The binder covers a patch of the cell division protein FtsQ where a helix lies beside an exposed strand edge, a surface mixing hydrophobic side chains with positively charged ones.

Target sequence: MRDGGRLPLSQFVLQGDLEYVQSSDVQGALSRILPLGTFMTQDVDELQQAVESLPWVANASIRKQWPNTVKVFVVEHHPMAVWNGNALLDDNAVVFQADVGGLHQQDQDIVRLYGPENSSQKVLDTWHKITPKIQALGLEITSVVLNDRQAWQLILDNGIR

Starting minibinder: WQLYMFKDDDFYLFLFYNKDKKQAYVDLIDADDPKEAIKLFYEKFSKNYKEFASGINEDSLKKYFDKVKIN

This is the structural model for those sequences.
């Protein structure tokens, strides 16, 4: 069913290799900054910023395609770790505030990393550096903690079984 | 507890592991040779060991550093 005064979703084309971002999320984000029917006159940078405000979006690219189509290309965050219990960390150490409980099955066993504010890159780098050595001992890292005194603690398990 | 030391590229990785607790303490030490690395890690860890591993005293800490496993 279609409202006669609104632009339909067919004027937006969502592109990307997407697991978490849905077209309804993008439409919702864009609709908050635009009156219906004005997408083609809006500044591309404002459209991009609105889409990039979505939790799972790492980058967005906006192209206007005449006569009435806006193409939205989205790169999602890839969740590498749970950060401080209730946020996520991507493979560039960017912290993003997405629902940890909503992780799909392939992402549910990711490592748990903890550290002070602005230490996410240091903790991610350290986890990458130490993992091969720990695995060579037949151990699996389940948590890496950097505390306020810059000391490291690990929680370990006896392999993937 | 057991203490492991690994040489990697430009640093030494120390792993102080307790199998019963499934916990470890780790540090990466930038040093010229393994003897210097052990000294630096010992000095760093011994200043703060009460905060990291309750139940370890300085005398027992020395025993772990005398038994470092190089991998």
């Amino acid at each position: 069913m279609r409202d006669g005064g609104r632009l339909p979703l067919s004027q937006f084309v969502l592109q990307g290799d997407l697991e978490y971002v849905q077209s309804s999320d993008v439409q919702g984000a864009l609709s908050r900054i635009l009156p219906l029917g004005t997408f083609m006159t809006q500044d591309v940078d404002e459209l991009q910023q609105a889409v990039e405000s979505l939790p799972w979006v790492a980058n967005a690219s906006i192209r206007k395609q005449w006569p009435n189509t806006v193409k939205v290309f989205v790169v999602e965050h890839h969740p590498m770790a749970v950060w401080n219990g209730n946020a996520l960390l991507d493979d560039n150490a960017v912290v993003f505030q997405a629902d940890v409980g909503g992780l799909h099955q392939q992402d549910q066993d990711i490592v748990r990393l903890y550290g002070p504010e602005n230490s996410s890159q240091k903790v991610l780098d350290t986890w990458h550096k130490i993992t091969p050595k720990i695995q060579a001992l037949g151990l699996e890292i389940t948590s890496v903690v950097l505390n306020d005194r810059q000391a490291w603690q690990l929680i370990l398990d006896n392999g993937i079984r | 507890w057991q203490l492991y030391m690994f040489k990697d590229d430009d640093f030494y990785l120390f792993l102080f592991y307790n199998k019963d607790k499934k916990q470890a303490y780790v540090d990466l030490i930038d040093a010229d040779d393994p003897k210097e690395a052990i000294k630096l890690f010992y000095e760093k860890f011994s200043k703060n060991y009460k905060e990291f591993a309750s139940g370890i005293n300085e005398d027992s800490l020395k025993k772990y550093f005398d038994k470092v496993k190089i991998n």

All structures are computed, and every statement about binding rests on a prediction of the interface rather than a measurement. Residues numbered up to 71 are the binder's, and those above 120 are the target's. The binder's third strand pairs with the target strand around Trp152 to Leu156, while its first two strands face the helix. Each variant is made from, and compared with, the working design, the best so far.

## Variant 1

Problem: What follows from serine in place of Asp8 and arginine in place of Leu28? Loop residue Asp8 grazes Lys129 and Lys133; Leu28, on the third strand, packs against Lys129.

Solution: Predicted binding is reduced. Arg28 hydrogen-bonds to Thr126 and touches Trp152, but Leu13 loses Lys133 and Tyr25 loses Gln153. Both mutations make the binder more positive near target lysines, a likely cost.

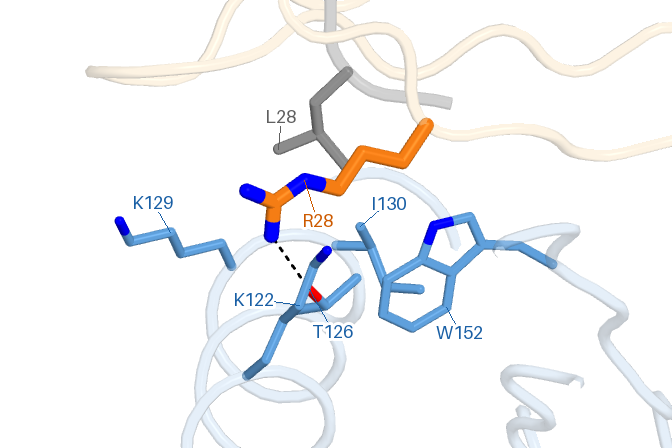
Arginine in place of Leu28 near Thr126, Lys129 and Trp152, with the old side chain gray, the new orange and target residues blue. Throughout, dashed lines are the polar contacts of just the one model drawn; only those that persist from model to model count as bonds in the text.

## Variant 2

Problem: On the second strand, Leu13 contacts Ile130 and Lys133, and Tyr17 contacts Leu139 and Leu156. How does the binder fare with valine in place of Leu13 and tryptophan in place of Tyr17?

Solution: The pair is expected to reduce affinity. The complex cannot be modelled reliably, so contacts offer no explanation.

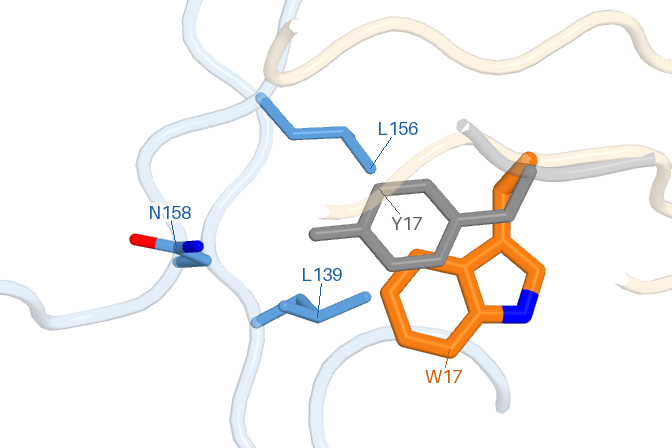
Tryptophan in place of Tyr17, with Leu139 and Leu156.

## Variant 3

Problem: What about glutamate in place of Asp9, which has no lasting target contact, and leucine in place of Lys22? Lys22 makes a backbone hydrogen bond with Leu156 and a salt bridge with Asp157.

Solution: Predicted binding is improved, and this becomes the working design. Leu22 keeps the backbone bond and packs against Leu156 and Asn158, while Glu9 stays free. Nonpolar packing may be worth more here than the salt bridge.

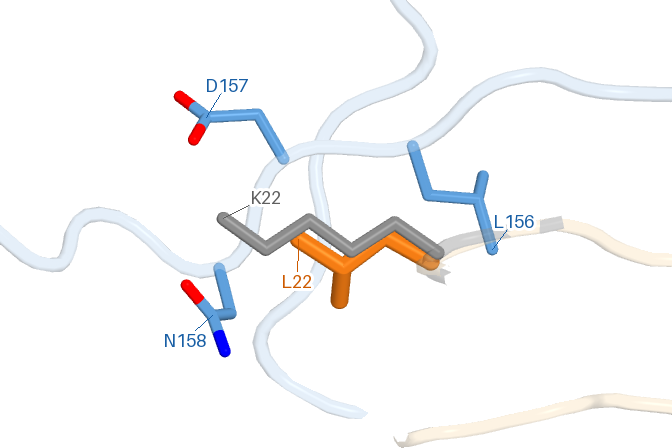
Leucine in place of Lys22, beside Leu156, Asp157 and Asn158.

## Variant 4

Problem: Ala24 packs against Leu154 and bonds to its backbone. On the binder's helix, Tyr49 has no stable contact and Glu51 pairs with Arg149. What happens with serine in place of Ala24, phenylalanine in place of Tyr49 and arginine in place of Glu51?

Solution: Predicted binding is sharply reduced. Backbone bonds vanish at 22 and 24, and Arg51 sits near Arg149. Disrupted strand pairing and charge repulsion probably both contribute.

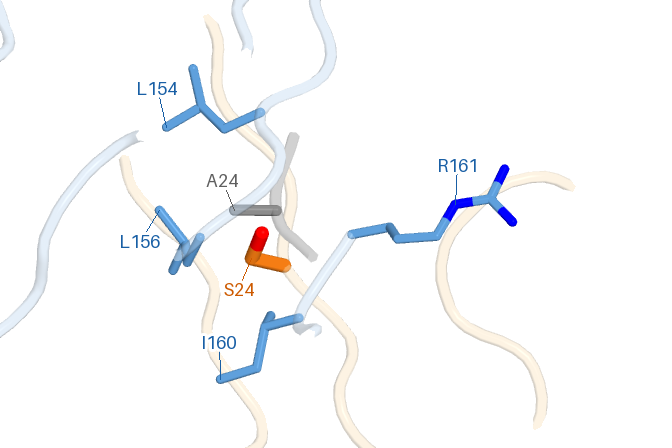
Serine in place of Ala24, near Leu154 and Leu156.

## Variant 5

Problem: Leu15 touches Ile134; Val26 touches Leu154 and bonds to the Trp152 backbone. What comes of valine in place of Leu15 and alanine in place of Val26?

Solution: Predicted binding is essentially unchanged, and the working design stays. Val15 meets Leu137, while Ala26 loses its backbone bond but touches Leu154 and Leu156. Repacking may offset the loss.

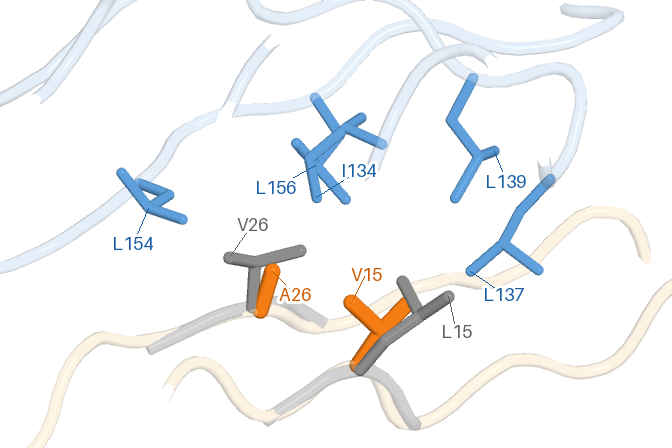
Valine in place of Leu15 and alanine in place of Val26 near Ile134, Leu137 and Leu154, with the old binder overlaid on the new pose.

## Variant 6

Problem: Asp8 brushes Lys133, Leu22 rests on Leu156 and Asn158, and Tyr49 lacks a steady partner. What is the effect of asparagine in place of Asp8, proline in place of Leu22 and tryptophan in place of Tyr49?

Solution: Expected affinity hardly moves, so nothing carries forward. Pro22 keeps only its backbone bond, and Val26 loses its bond to Trp152. Trp49 packs along Ala151, Trp152 and Gln153, perhaps compensating.

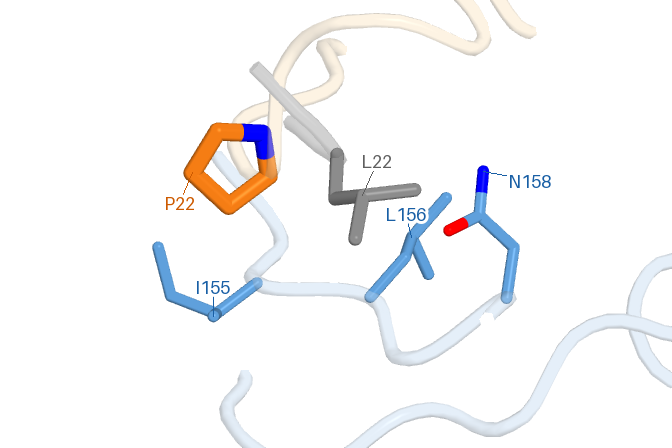
Proline in place of Leu22, beside Leu156 and Asn158.

## Variant 7

Problem: Leu13 touches Ile130, while Leu22 and Ala24 pair with Leu156 and Leu154. What results from methionine in place of Leu13 and tyrosine in place of both Leu22 and Ala24?

Solution: These mutations are expected to reduce affinity greatly. Tyr22 reaches Asn158 and Tyr24 reaches Leu156, but both backbone bonds disappear and the binder shifts. The rings probably crowd the paired strands.

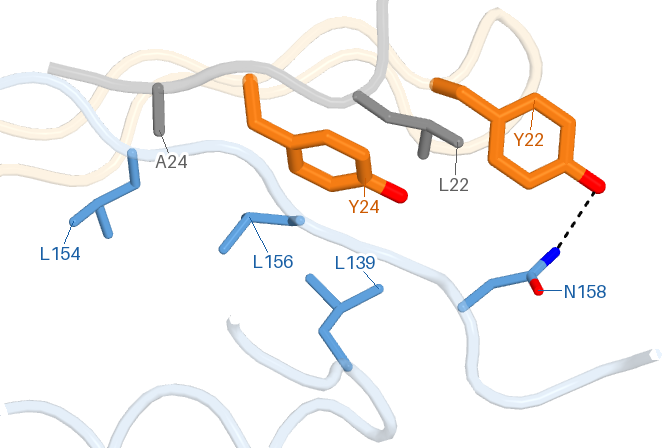
Tyrosines in place of Leu22 and Ala24, near Leu154, Leu156 and Asn158.

## Variant 8

Problem: Gln2 has no regular contact, Asp8 grazes Lys133, and Leu28 now only skims Thr126, Lys129 and Ile130. What follows from glutamate in place of both Gln2 and Asp8, with phenylalanine in place of Leu28?

Solution: The combination is expected to enhance affinity and becomes the working design. Glu8 forms a salt bridge with Lys133, and Phe28 packs against Thr126 and Trp152. Both plausibly benefit from greater reach.

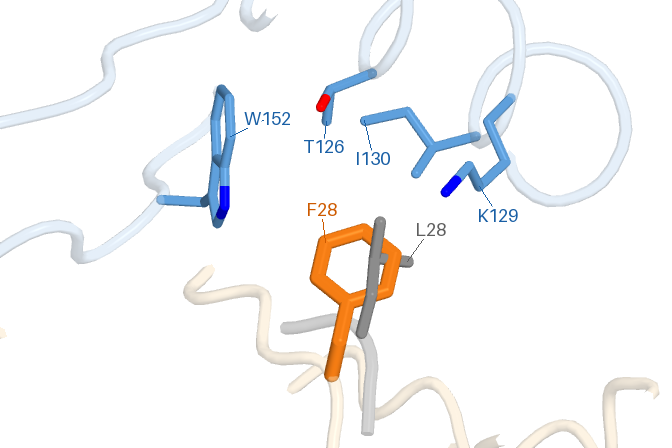
Phenylalanine in place of Leu28, by Thr126 and Trp152.

## Variant 9

Problem: Phe6, on the first strand, and Glu8 both engage Lys133; Val26 packs against Trp152 and Leu154. What about methionine in place of Phe6, phenylalanine in place of Glu8 and alanine in place of Val26?

Solution: Predicted binding is greatly reduced. Met6 and Phe8 still touch Lys133, but the salt bridge is gone, and Ala26 retains only its backbone bond. Since an earlier variant tolerates Ala26, the other mutations may matter more.

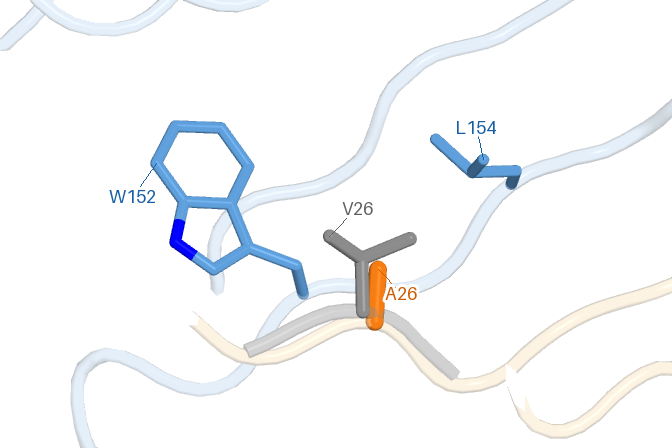
Alanine in place of Val26, beside Trp152 and Leu154.

## Variant 10

Problem: Glu8 pairs with Lys133, and Tyr17 lies against Leu139 and Leu156. What happens with lysine in place of Glu8 and histidine in place of Tyr17?

Solution: A large reduction in affinity is predicted. Lys8 barely meets Lys129 and Lys133, while His17 keeps both leucine contacts. Charge reversal is the likelier cause, though the more polar ring may contribute.

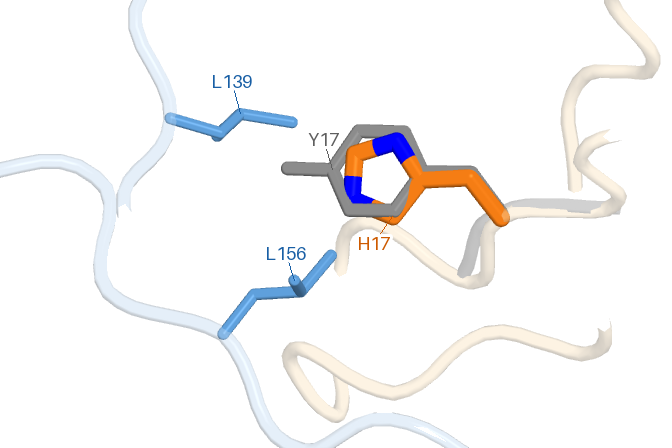
Histidine in place of Tyr17, with Leu139 and Leu156.

## Variant 11

Problem: Tyr17 and Leu22 both pack against Leu156. How does the design respond to phenylalanine in place of Tyr17 and proline in place of Leu22?

Solution: Predicted binding is reduced. Phe17 touches only Leu139, Pro22 keeps just its backbone bond, and Val26 again loses its bond to Trp152. This time there is no Trp49 to supply possible compensation.

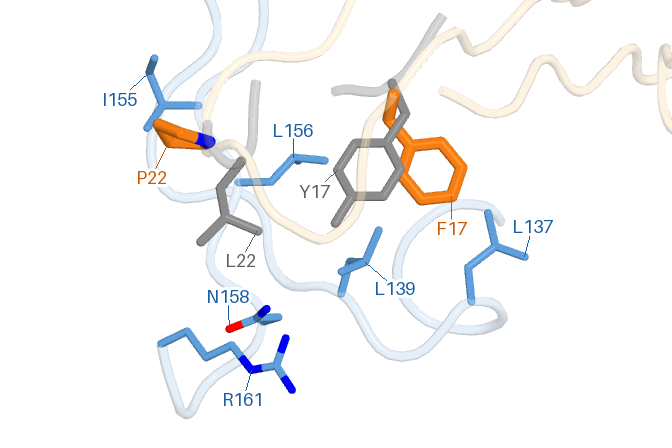
Phenylalanine in place of Tyr17 and proline in place of Leu22, near Leu139 and Leu156.

## Variant 12

Problem: Phe28 contacts Thr126 and Trp152, Glu51 pairs with Arg149, and Phe52 touches Ala151. What comes of alanine in place of Phe28, glutamine in place of Glu51 and valine in place of Phe52?

Solution: Expected affinity is reduced. None of the new residues holds a contact, and gains elsewhere, at Ala151 and Gln153, apparently cannot replace two rings and a salt bridge.

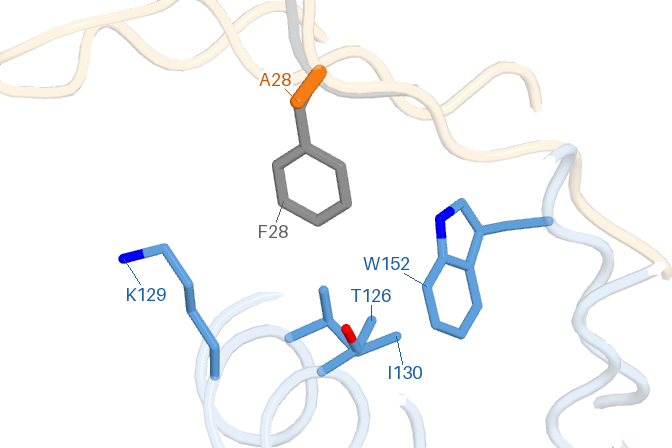
Alanine in place of Phe28, near Thr126 and Trp152.

## Variant 13

Problem: Met5 has no steady contact; Leu22 packs against Leu156 and Asn158. What about alanine in place of Met5 and asparagine in place of Leu22?

Solution: The pair is expected to reduce affinity. Asn22 keeps its Leu156 contacts but loses Asn158. A polar side chain may suit this spot less, or Ala5 may weaken the binder's fold.

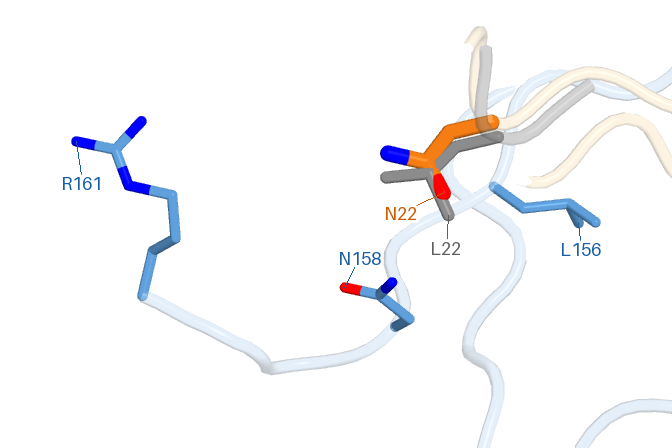
Asparagine in place of Leu22, by Leu156 and Asn158.

## Variant 14

Problem: Loop residue Phe11 rests on Lys129, and Leu15 on Ile134. What results from tyrosine in place of Phe11 and valine in place of Leu15?

Solution: Predicted binding is improved, making this the working design. Tyr11 only grazes Lys129, Val15 retains Ile134, and Gln23 engages Gln153 and Ile155, although Phe28 trades Trp152 for Lys129. Valine, compact and strand-favoring, may seat the sheet better.

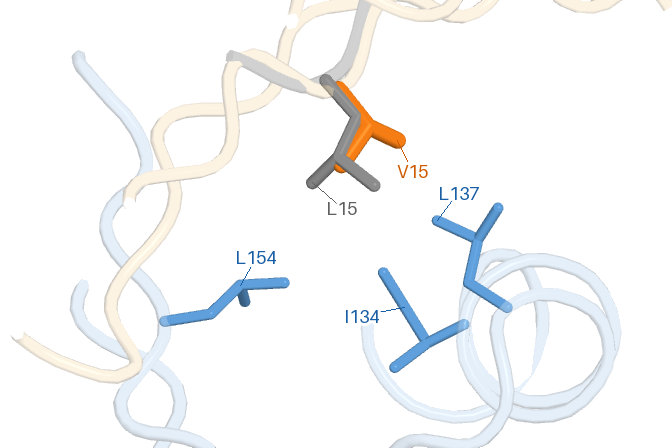
Valine in place of Leu15, near Ile134, Leu137 and Leu154.

## Variant 15

Problem: Leu3, Lys19 and Leu40 make no lasting target contacts. What follows from serine in place of Leu3, proline in place of Lys19 and isoleucine in place of Leu40?

Solution: Predicted binding is reduced. The new residues also stay clear of the target, yet Leu22, Gln23 and Val26 lose packing contacts. The effect is presumably indirect, through the binder's fold.

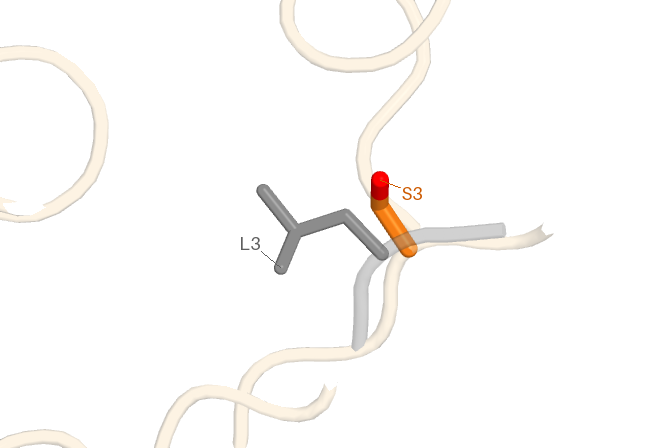
Serine in place of Leu3, with no target residue close enough to draw.

## Variant 16

Problem: Phe6 packs against Lys133 and Leu137, and Val15 against Ile134. What happens with threonine in place of Phe6 and leucine in place of Val15?

Solution: These mutations are expected to reduce affinity. Thr6 scarcely reaches Lys133; Leu15 keeps Ile134, but Leu13 loses Ile130 and Gln23 loses its hydrogen bond. Lost helix coverage and the bulkier leucine may share responsibility.

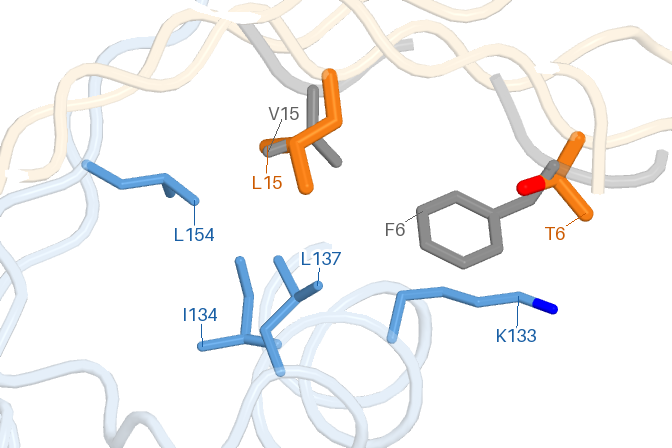
Threonine in place of Phe6 and leucine in place of Val15, near Lys133, Ile134 and Leu137.

## Variant 17

Problem: Lys19 is free, Gln23 hydrogen-bonds to Gln153 and touches Ile155, and Asn48 brushes Arg149 and Ala151. What about proline in place of Lys19, threonine in place of Gln23 and glutamate in place of Asn48?

Solution: Predicted binding is about unchanged, so the working design stands. Thr23 only grazes Leu154 and Leu156, and Glu48 grazes Arg149. Leu22, Val26 and Tyr49 also lose contacts, leaving the neutral result unexplained.

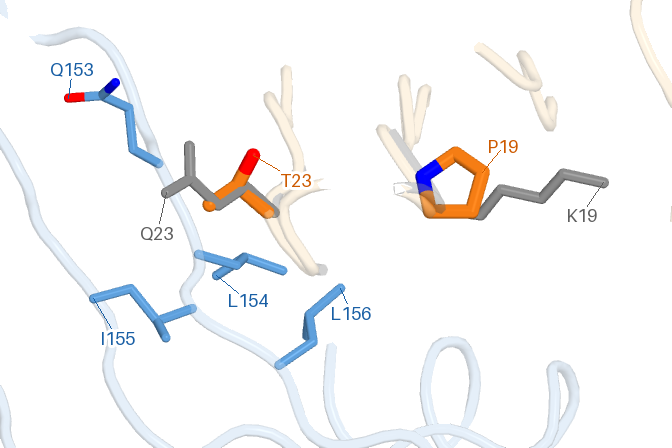
Threonine in place of Gln23 and proline in place of Lys19, with Gln153 and Ile155.

## What the target wants

Variant 14 is the best overall, with a confidently modelled interface and predicted binding much improved over the start. It carries Glu2, Glu8, Glu9, Tyr11, Val15, Leu22 and Phe28.

Final design: WELYMFKEEDYYLFVFYNKDKLQAYVDFIDADDPKEAIKLFYEKFSKNYKEFASGINEDSLKKYFDKVKIN

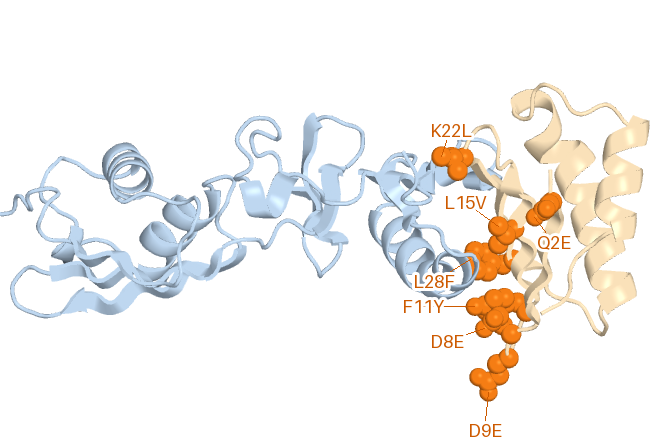
The final complex, target pale blue and binder pale orange, with side chains that differ from the start as orange spheres.

Mutations come in groups, so individual preferences remain inferences. The predictions favor backbone pairing from binder positions 22, 24 and 26 to target Leu156, Leu154 and Trp152, with leucine at 22 and small nonpolar side chains at 24 and 26. They favor hydrophobic cover for the target helix from Tyr4, Phe6, Leu13, a compact Val15 and an aromatic Phe28, with Tyr17 spanning Leu139 and Leu156. Glutamates at 8 and 51 suit Lys133 and Arg149, and aromatic rings at 49 and 52 cover the neighborhood of Arg149 and Trp152.

The predictions argue against positive charge at 8, 28 or 51, bulky or polar residues at 24, shrinking the rings at 6 and 28, and assuming that positions away from the interface can change freely.